# Fitting a nanobody to a nucleotidyltransferase domain

How does a binder grip a surface that mixes charged side chains, greasy patches and exposed backbone? Polar groups give up water on binding and need new partners, while nonpolar groups need a close fit. That was the problem posed by a site on a polymerase beta nucleotidyltransferase domain-containing protein from Bacteroidales.

The target sequence: MYGLSDTVITDICSVFRSFPNIDKVLIFGSRAKGTYSEGSDIDLAAVGENITFNQLMDINIQIEDLGLLYKVDVVDYNKNVGTPIGEHIDRVGLLFYEKQ

The starting nanobody: QVQLQESGGGLVQAGGSLRLSCAASGHSISLYVMGWFRQAPGKEREFVGAIGLSGIVTSYADSVKDRFTISRDNAKNTVYLEMNNLKPEDTAVYYCAASKYLGVDNRPPERYAYWGQGTQVTVSS

Predicted starting complex, target first:
């Protein structure tokens, strides 16, 4: 799914599960559009309340610790509303993770 | 489960305006892309428009562009369809729908998981 193995998806989702203020995560960029190559980044937008800079840093550290062969970029959806990235997410974003 | 109920339909003369409401219950719509569809007798259900999570990004069918406006009020758990300059061709049952999987550019009704019962709009000439 999105050119990613079930294991990669499951491992990334397990990181988000430890942050109960994240309601869902959307995938966007080339993997959502179907224009990705094998090594394309994984572009994610977290949707939730009061996502802090420290939480995003912690998420990035935990994902890096998974040892994946992909660069994973996680942004705060609410902080990008009304920007070009936010418009892109709204047009093509796909569900990657949903809490519970 | 999201439960959706449309209201505001009725009979209107050509050139007139109507505002449809879609009240949601069970869950907040703040995490859903919300869409409007319509079905005329003997025709397939067709896409009218959709509004993204932010309420800023919208998508409209060409036949209604510049005449119809979708908005959402997450505090009231409600989506609106404001219809202006109505034409007899707009006569249909109008349905509200919700999707948690796709952005506004994905229009097929199969992409929407939750549906309202519909409200009749009749435009007389």
């Amino acid at each position: 799914m999105y050119g990613l193995s079930d294991t990669v998806i499951t491992d990334i989702c397990s990181v988000f599960r430890s942050f109960p203020n994240i309601d869902k995560v959307l995938i966007f960029g080339s993997r959502a559009k179907g224009t990705y190559s094998e090594g394309s980044d994984i572009d994610l937008a977290a949707v939730g309340e009061n996502i802090t800079f420290n939480q995003l840093m912690d998420i990035n550290i935990q994902i890096e610790d998974l040892g994946l062969l992909y660069k994973v970029d996680v942004v705060d959806y609410n902080k990008n509303v009304g920007t070009p990235i936010g418009e892109h997410i709204d047009r093509v974003g796909l569900l990657f993770y949903e809490k519970q | 489960q999201v439960q959706l109920q449309e209201s505001g339909g009725g009979l209107v003369q050509a050139g007139g305006s109507l505002r449809l409401s879609c009240a949601a219950s069970g869950h907040s719509i703040s995490l859903y892309v919300m869409g409007w569809f319509r079905q005329a007798p003997g025709k397939e259900r067709e896409f009218v428009g959709a509004i993204g999570l932010s309420g800023i990004v919208t998508s409209y069918a060409d036949s209604v562009k510049d005449r119809f406006t979708i908005s959402r009020d997450n505090a009231k758990n409600t989506v609106y369809l404001e219809m202006n300059n109505l034409k007899p061709e707009d006569t249909a049952v109008y349905y509200c729908a919700a999707s948690k999987y796709l952005g506004v550019d994905n229009r097929p009704p199969e992409r929407y998981a939750y549906w309202g019962q519909g409200t009749q709009v009749t435009v007389s000439s």

All structures and outcomes here came from computational prediction, not measurement, and real binding may differ. Numbering runs sequentially along each chain, without an antibody scheme. Each step mutated the incumbent, the best nanobody so far, and its mutations were kept only if the variant ranked higher.

## Step 1

With p.Ser54Tyr and p.Val104Asn, predicted binding weakened sharply relative to the incumbent. In CDR2, Ser54 had hydrogen-bonded to target Tyr77 and Asp90 and rested against Val81. In CDR3, Val104 had bonded backbone to backbone with target Asp90 and packed against Arg91. The variant had no reliable pose; tyrosine may have been too bulky, or asparagine too polar.

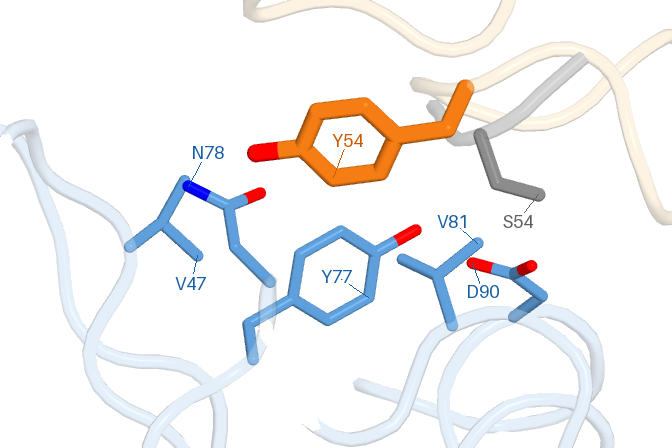
Here p.Ser54Tyr is overlaid on the earlier pose near target Tyr77, Val81 and Asp90, with the old side chain gray, the new orange and the target blue. In every panel, a dashed line is a polar contact in that particular model; the text follows the consensus of the predictions, so the two can differ.

## Step 2

Think of p.Gly103Asn and p.Asp105Asn as a large predicted downgrade, with no dependable pose. These CDR3 positions had paired with the backbone of target Gly93 and Arg91, respectively. Neutral asparagine could not keep Asp105's salt bridge to Arg91, and replacing glycine may have strained the loop.

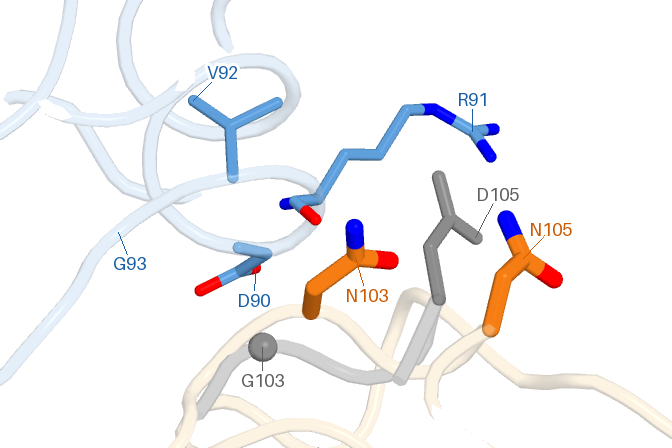
Mutations p.Gly103Asn and p.Asp105Asn beside target Arg91 and Gly93.

## Step 3

Once p.Ser54Tyr, p.Lys100His and p.Leu102Arg went in, the incumbent was predicted to be much the better binder. In CDR3, Lys100 had formed a salt bridge with target Glu98, while Leu102 grazed Gly93 and Leu94. The pose became uncertain again with Tyr54 present, making it a suspect without clearing its companions.

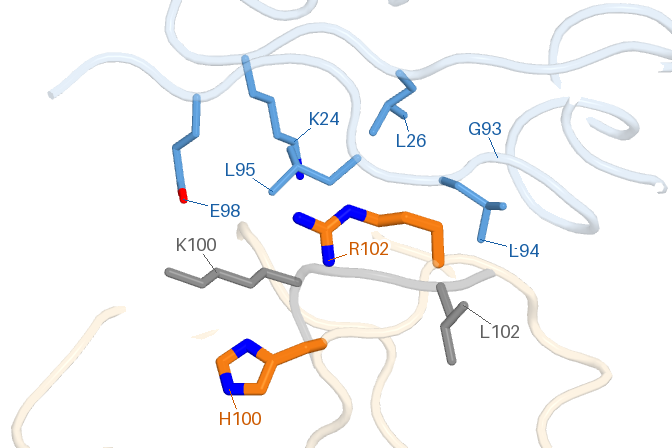
Mutations p.Leu102Arg and p.Lys100His near target Gly93, Leu94 and Glu98.

## Step 4

It seemed that p.Leu53Trp with p.Asp105Asn was strongly unfavorable to predicted binding, and the model could not place the variant confidently. Leu53, in CDR2, had packed against target Tyr77, where tryptophan might not fit. Again, though, the charge facing target Arg91 had also been removed.

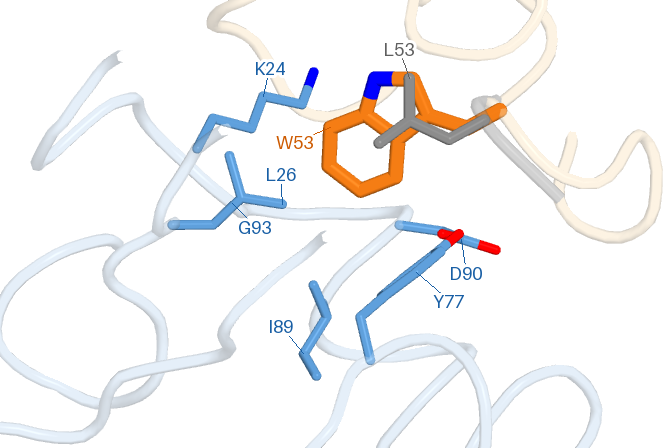
Mutation p.Leu53Trp near target Leu26 and Tyr77.

## Step 5

For p.Ile56Val and p.Val57Gly, the prediction was far weaker binding, without a settled pose. In CDR2, Ile56 had only brushed target Val81 and Gly82, but Val57 had lain against Glu87, Asp90 and Arg91. Charged side chains offer nonpolar carbons too, and glycine probably left those uncovered.

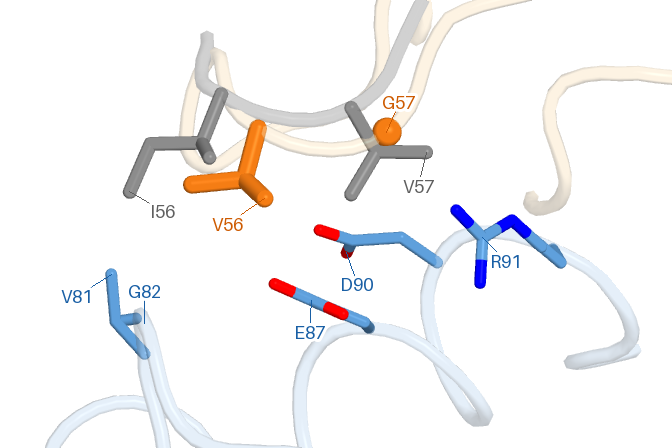
Mutations p.Val57Gly and p.Ile56Val near target Val81, Glu87, Asp90 and Arg91.

## Step 6

The pair p.Ile56Leu and p.Leu102Ile counted as a predicted upgrade, and both entered the incumbent. Each simply moved a branch on a nonpolar side chain. Leu56 still brushed target Val81 and Gly82, while Ile102 grazed Gly93 but no longer Leu94. Such faint contacts did not explain the gain.

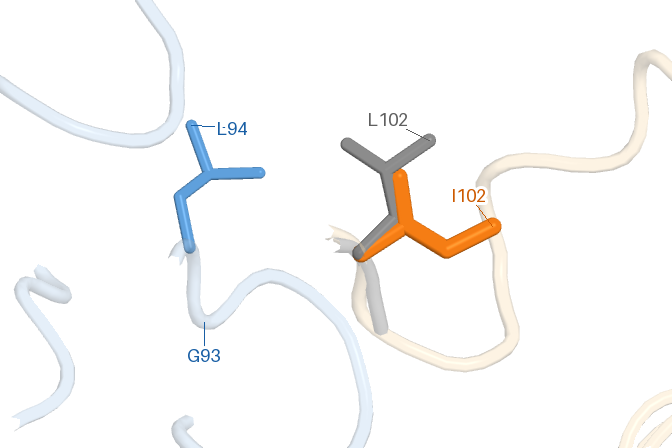
Mutation p.Leu102Ile beside target Gly93 and Leu94.

## Step 7

When p.Leu56Pro and p.Val57Leu went ahead, the incumbent remained by far the better predicted binder. No trustworthy pose emerged. Proline may have distorted CDR2, or leucine may have overfilled valine's place against the target helix bearing Glu87, Asp90 and Arg91.

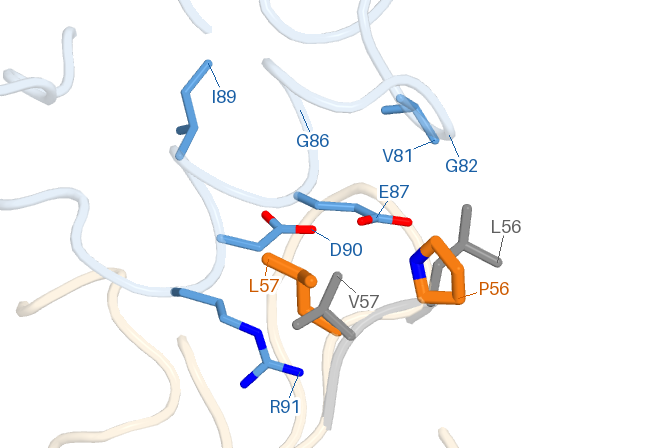
Mutations p.Val57Leu and p.Leu56Pro, overlaid on the earlier pose, near target Val81, Glu87 and Arg91.

## Step 8

Together, p.Leu31Pro and p.Val104Leu appeared highly unfavorable to modelled binding, leaving the pose unresolved. Leu31, in CDR1, had packed against target Asp23 and Lys24 and made a backbone hydrogen bond to Lys24. Proline could have upset that geometry, or the longer Leu104 could have disturbed backbone pairing with target Asp90 and Arg91.

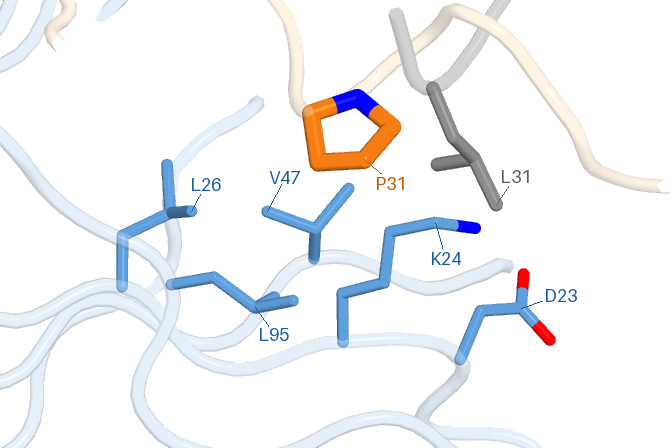
Mutation p.Leu31Pro near target Asp23 and Lys24.

## Step 9

With p.Leu31Gln, p.Tyr101Arg and p.Val104Gln, expected binding fell far below the incumbent's, and no convincing pose remained. Tyr101, in CDR3, had rested on target Leu95. All three mutations made packing residues more polar, perhaps at a cost in shedding water, but their effects could not be separated.

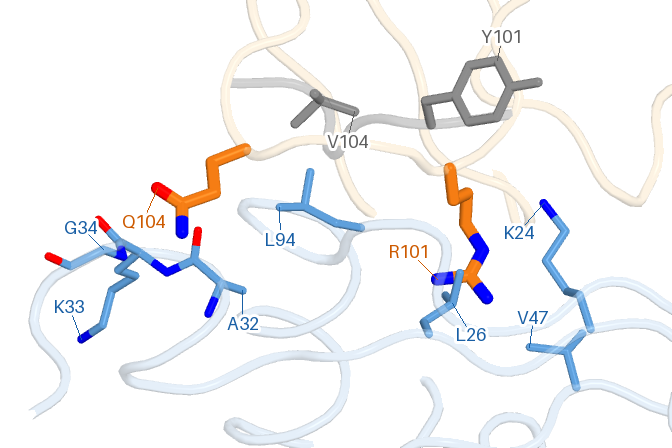
Mutations p.Val104Gln and p.Tyr101Arg, overlaid on the earlier pose, with target Lys24, Leu26 and Leu94.

## Step 10

Think of p.Lys100Pro, p.Tyr101Glu and p.Arg111Glu as a large predicted upgrade; all three were carried forward. Position 100 gave up its salt bridge to target Glu98 and gained a backbone hydrogen bond to Lys24. Glu101 kept the packing on target Leu95 and added a backbone-to-backbone bond with it. Position 111, also in CDR3, made no lasting contact before or after. Better backbone pairing may have outweighed the lost salt bridge, though the shift toward negative charge could also have mattered.

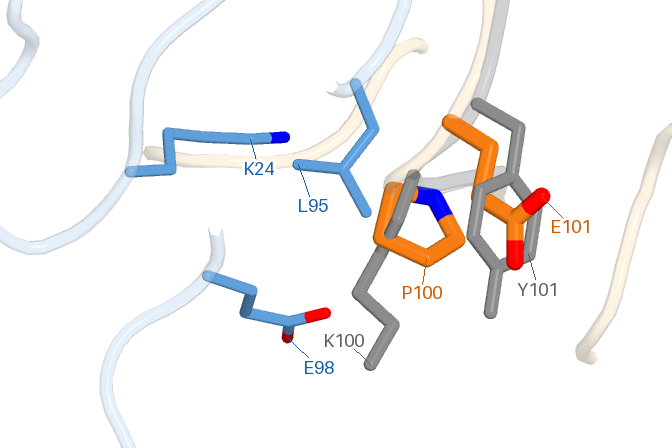
Mutations p.Lys100Pro and p.Tyr101Glu beside target Lys24, Leu95 and Glu98.

## Step 11

After p.Ser54Thr, p.Pro100Val and p.Asp105Gly, the incumbent was predicted to bind far better than the variant, whose pose was uncertain. Glycine removed the salt bridge and packing with target Arg91. Threonine kept a hydroxyl, but its methyl might have crowded target Val81, and valine might have shifted the backbone bond to Lys24.

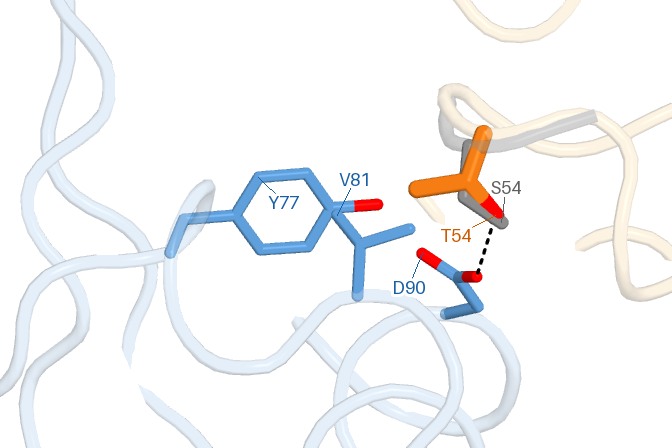
Mutation p.Ser54Thr among target Tyr77, Val81 and Asp90.

## Step 12

It seemed that p.Leu53Val, p.Thr58Leu and p.Glu101Gln were jointly very unfavorable to predicted binding, with no secure pose. Shorter valine may have failed to reach target Tyr77. Thr58, in CDR2, had bonded to target Arg91 through its backbone, as Glu101 had to Leu95, so those replacements could have acted through loop shape or charge.

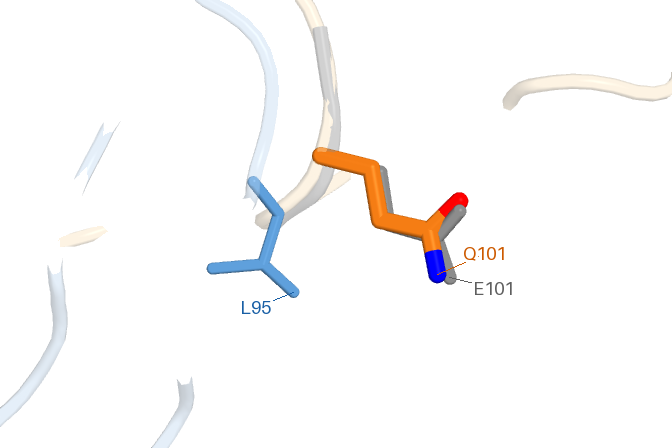
Mutation p.Glu101Gln beside target Leu95.

## Step 13

For p.Leu53Val, p.Ser54Arg and p.Thr58Ala, computed binding was greatly weakened, and the nanobody again lacked a reliable placement. Arginine might have paired with target Asp90, but was probably too long for serine's niche. Reduced packing on target Tyr77, or a shifted backbone near Arg91, could also have contributed.

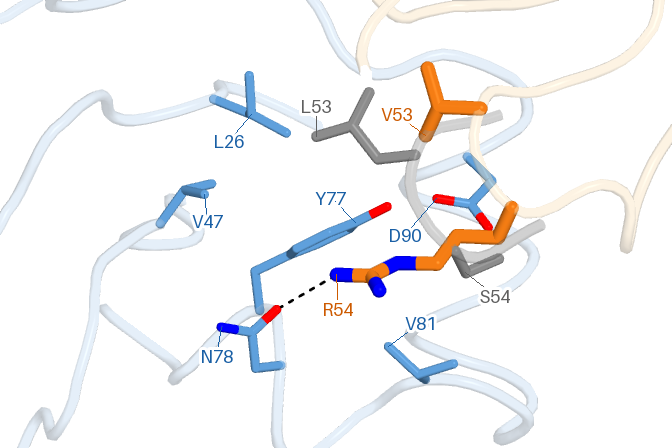
Mutations p.Ser54Arg and p.Leu53Val near target Tyr77, Val81 and Asp90.

## Step 14

The trio p.Leu53Tyr, p.Val57Tyr and p.Glu101Thr amounted to a large predicted downgrade. Tyr53 packed against target Leu26 instead of Tyr77, and Tyr57 kept Glu87 and Asp90 but lost Arg91. Thr101 preserved the contacts with target Leu95. Elsewhere, the backbone bonds from Thr58 to target Arg91 and from Pro100 to target Lys24 vanished, suggesting that the rings had nudged the nanobody out of position.

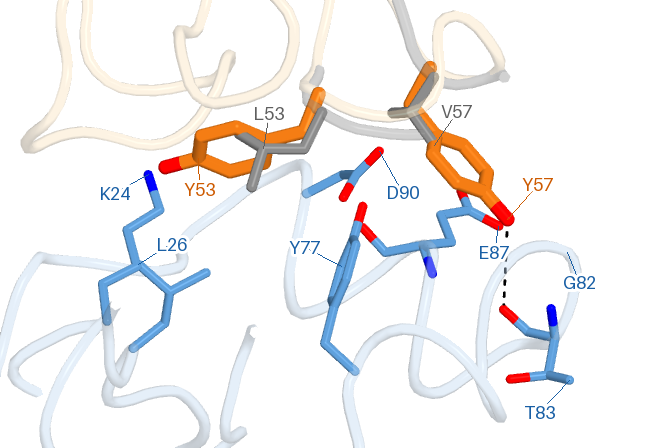
Mutations p.Val57Tyr and p.Leu53Tyr near target Leu26, Tyr77, Glu87 and Asp90.

## Step 15

With p.Thr58Ser and p.Pro100Leu in place, the incumbent was outperformed in predicted binding, and both were kept. Ser58 retained the backbone bond to target Arg91. Leu100 retained the bond to target Lys24 and added packing against Lys24 and Glu98, plausibly along their carbon stems. Meanwhile, Leu53 gained contact with target Val47, and Leu31 stopped packing on target Lys24.

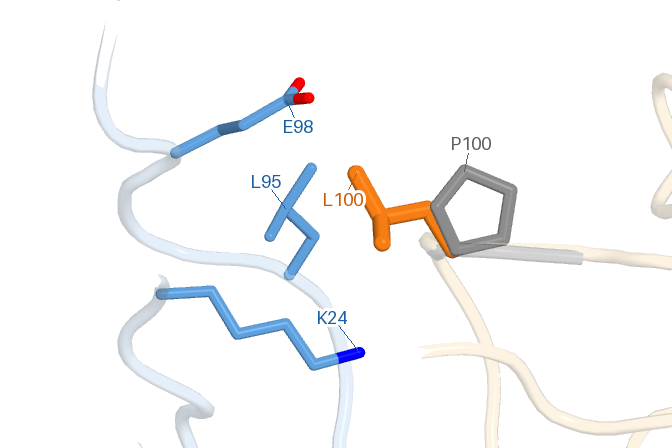
Mutation p.Pro100Leu near target Lys24, Leu95 and Glu98.

## Step 16

Combined, p.Ser54Gln, p.Val57Asp and p.Ser58Glu looked strongly unfavorable to predicted binding and gave no dependable pose. Glutamine lengthened the side chain facing target Tyr77. The new acids might have been attracted to target Arg91, but repulsion from Glu87 and Asp90 may have prevailed.

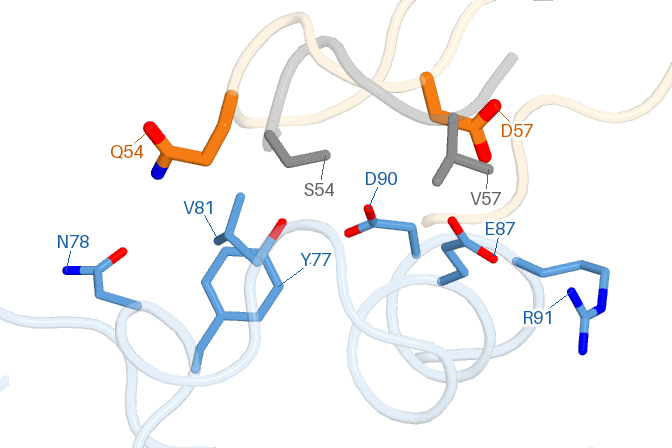
Mutations p.Ser54Gln and p.Val57Asp near target Tyr77, Glu87, Asp90 and Arg91.

## The resulting design and its lessons

The best design came from step 15: QVQLQESGGGLVQAGGSLRLSCAASGHSISLYVMGWFRQAPGKEREFVGAIGLSGLVSSYADSVKDRFTISRDNAKNTVYLEMNNLKPEDTAVYYCAASLEIGVDNRPPEEYAYWGQGTQVTVSS

It carried p.Ile56Leu, p.Thr58Ser, p.Lys100Leu, p.Tyr101Glu, p.Leu102Ile and p.Arg111Glu. Its predicted binding far surpassed the starting nanobody's, and its interface was modelled with confidence.

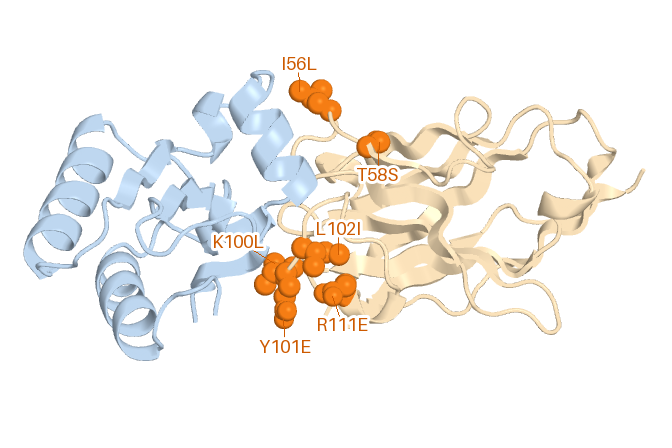
The whole final complex, with the target pale blue, the binder pale orange and side chains that differ from the start as orange spheres.

Because mutations always came in groups, each positional preference was an inference. Overall, the predictions favored CDR3 backbone pairing with target Asp90, Arg91, Gly93 and Leu95. That arrangement went with glutamate at binder position 101, glycine at 103, compact valine at 104, and aspartate at 105 for the salt bridge to target Arg91.

Around it, they favored leucine at binder positions 31, 53 and 100, against target Asp23, Val47 and Tyr77, and Lys24 and Glu98, respectively. CDR2 did best with a small hydroxyl from Ser54 near target Asp90, Val57 against the helix, and serine or threonine at 58.

They disfavored variants that enlarged binder position 54, put aromatic rings at 53 or 57, replaced Val57 or Val104, or removed the charge at 105. What this target appeared to want was well-aligned backbone supported by modest, close-fitting side chains.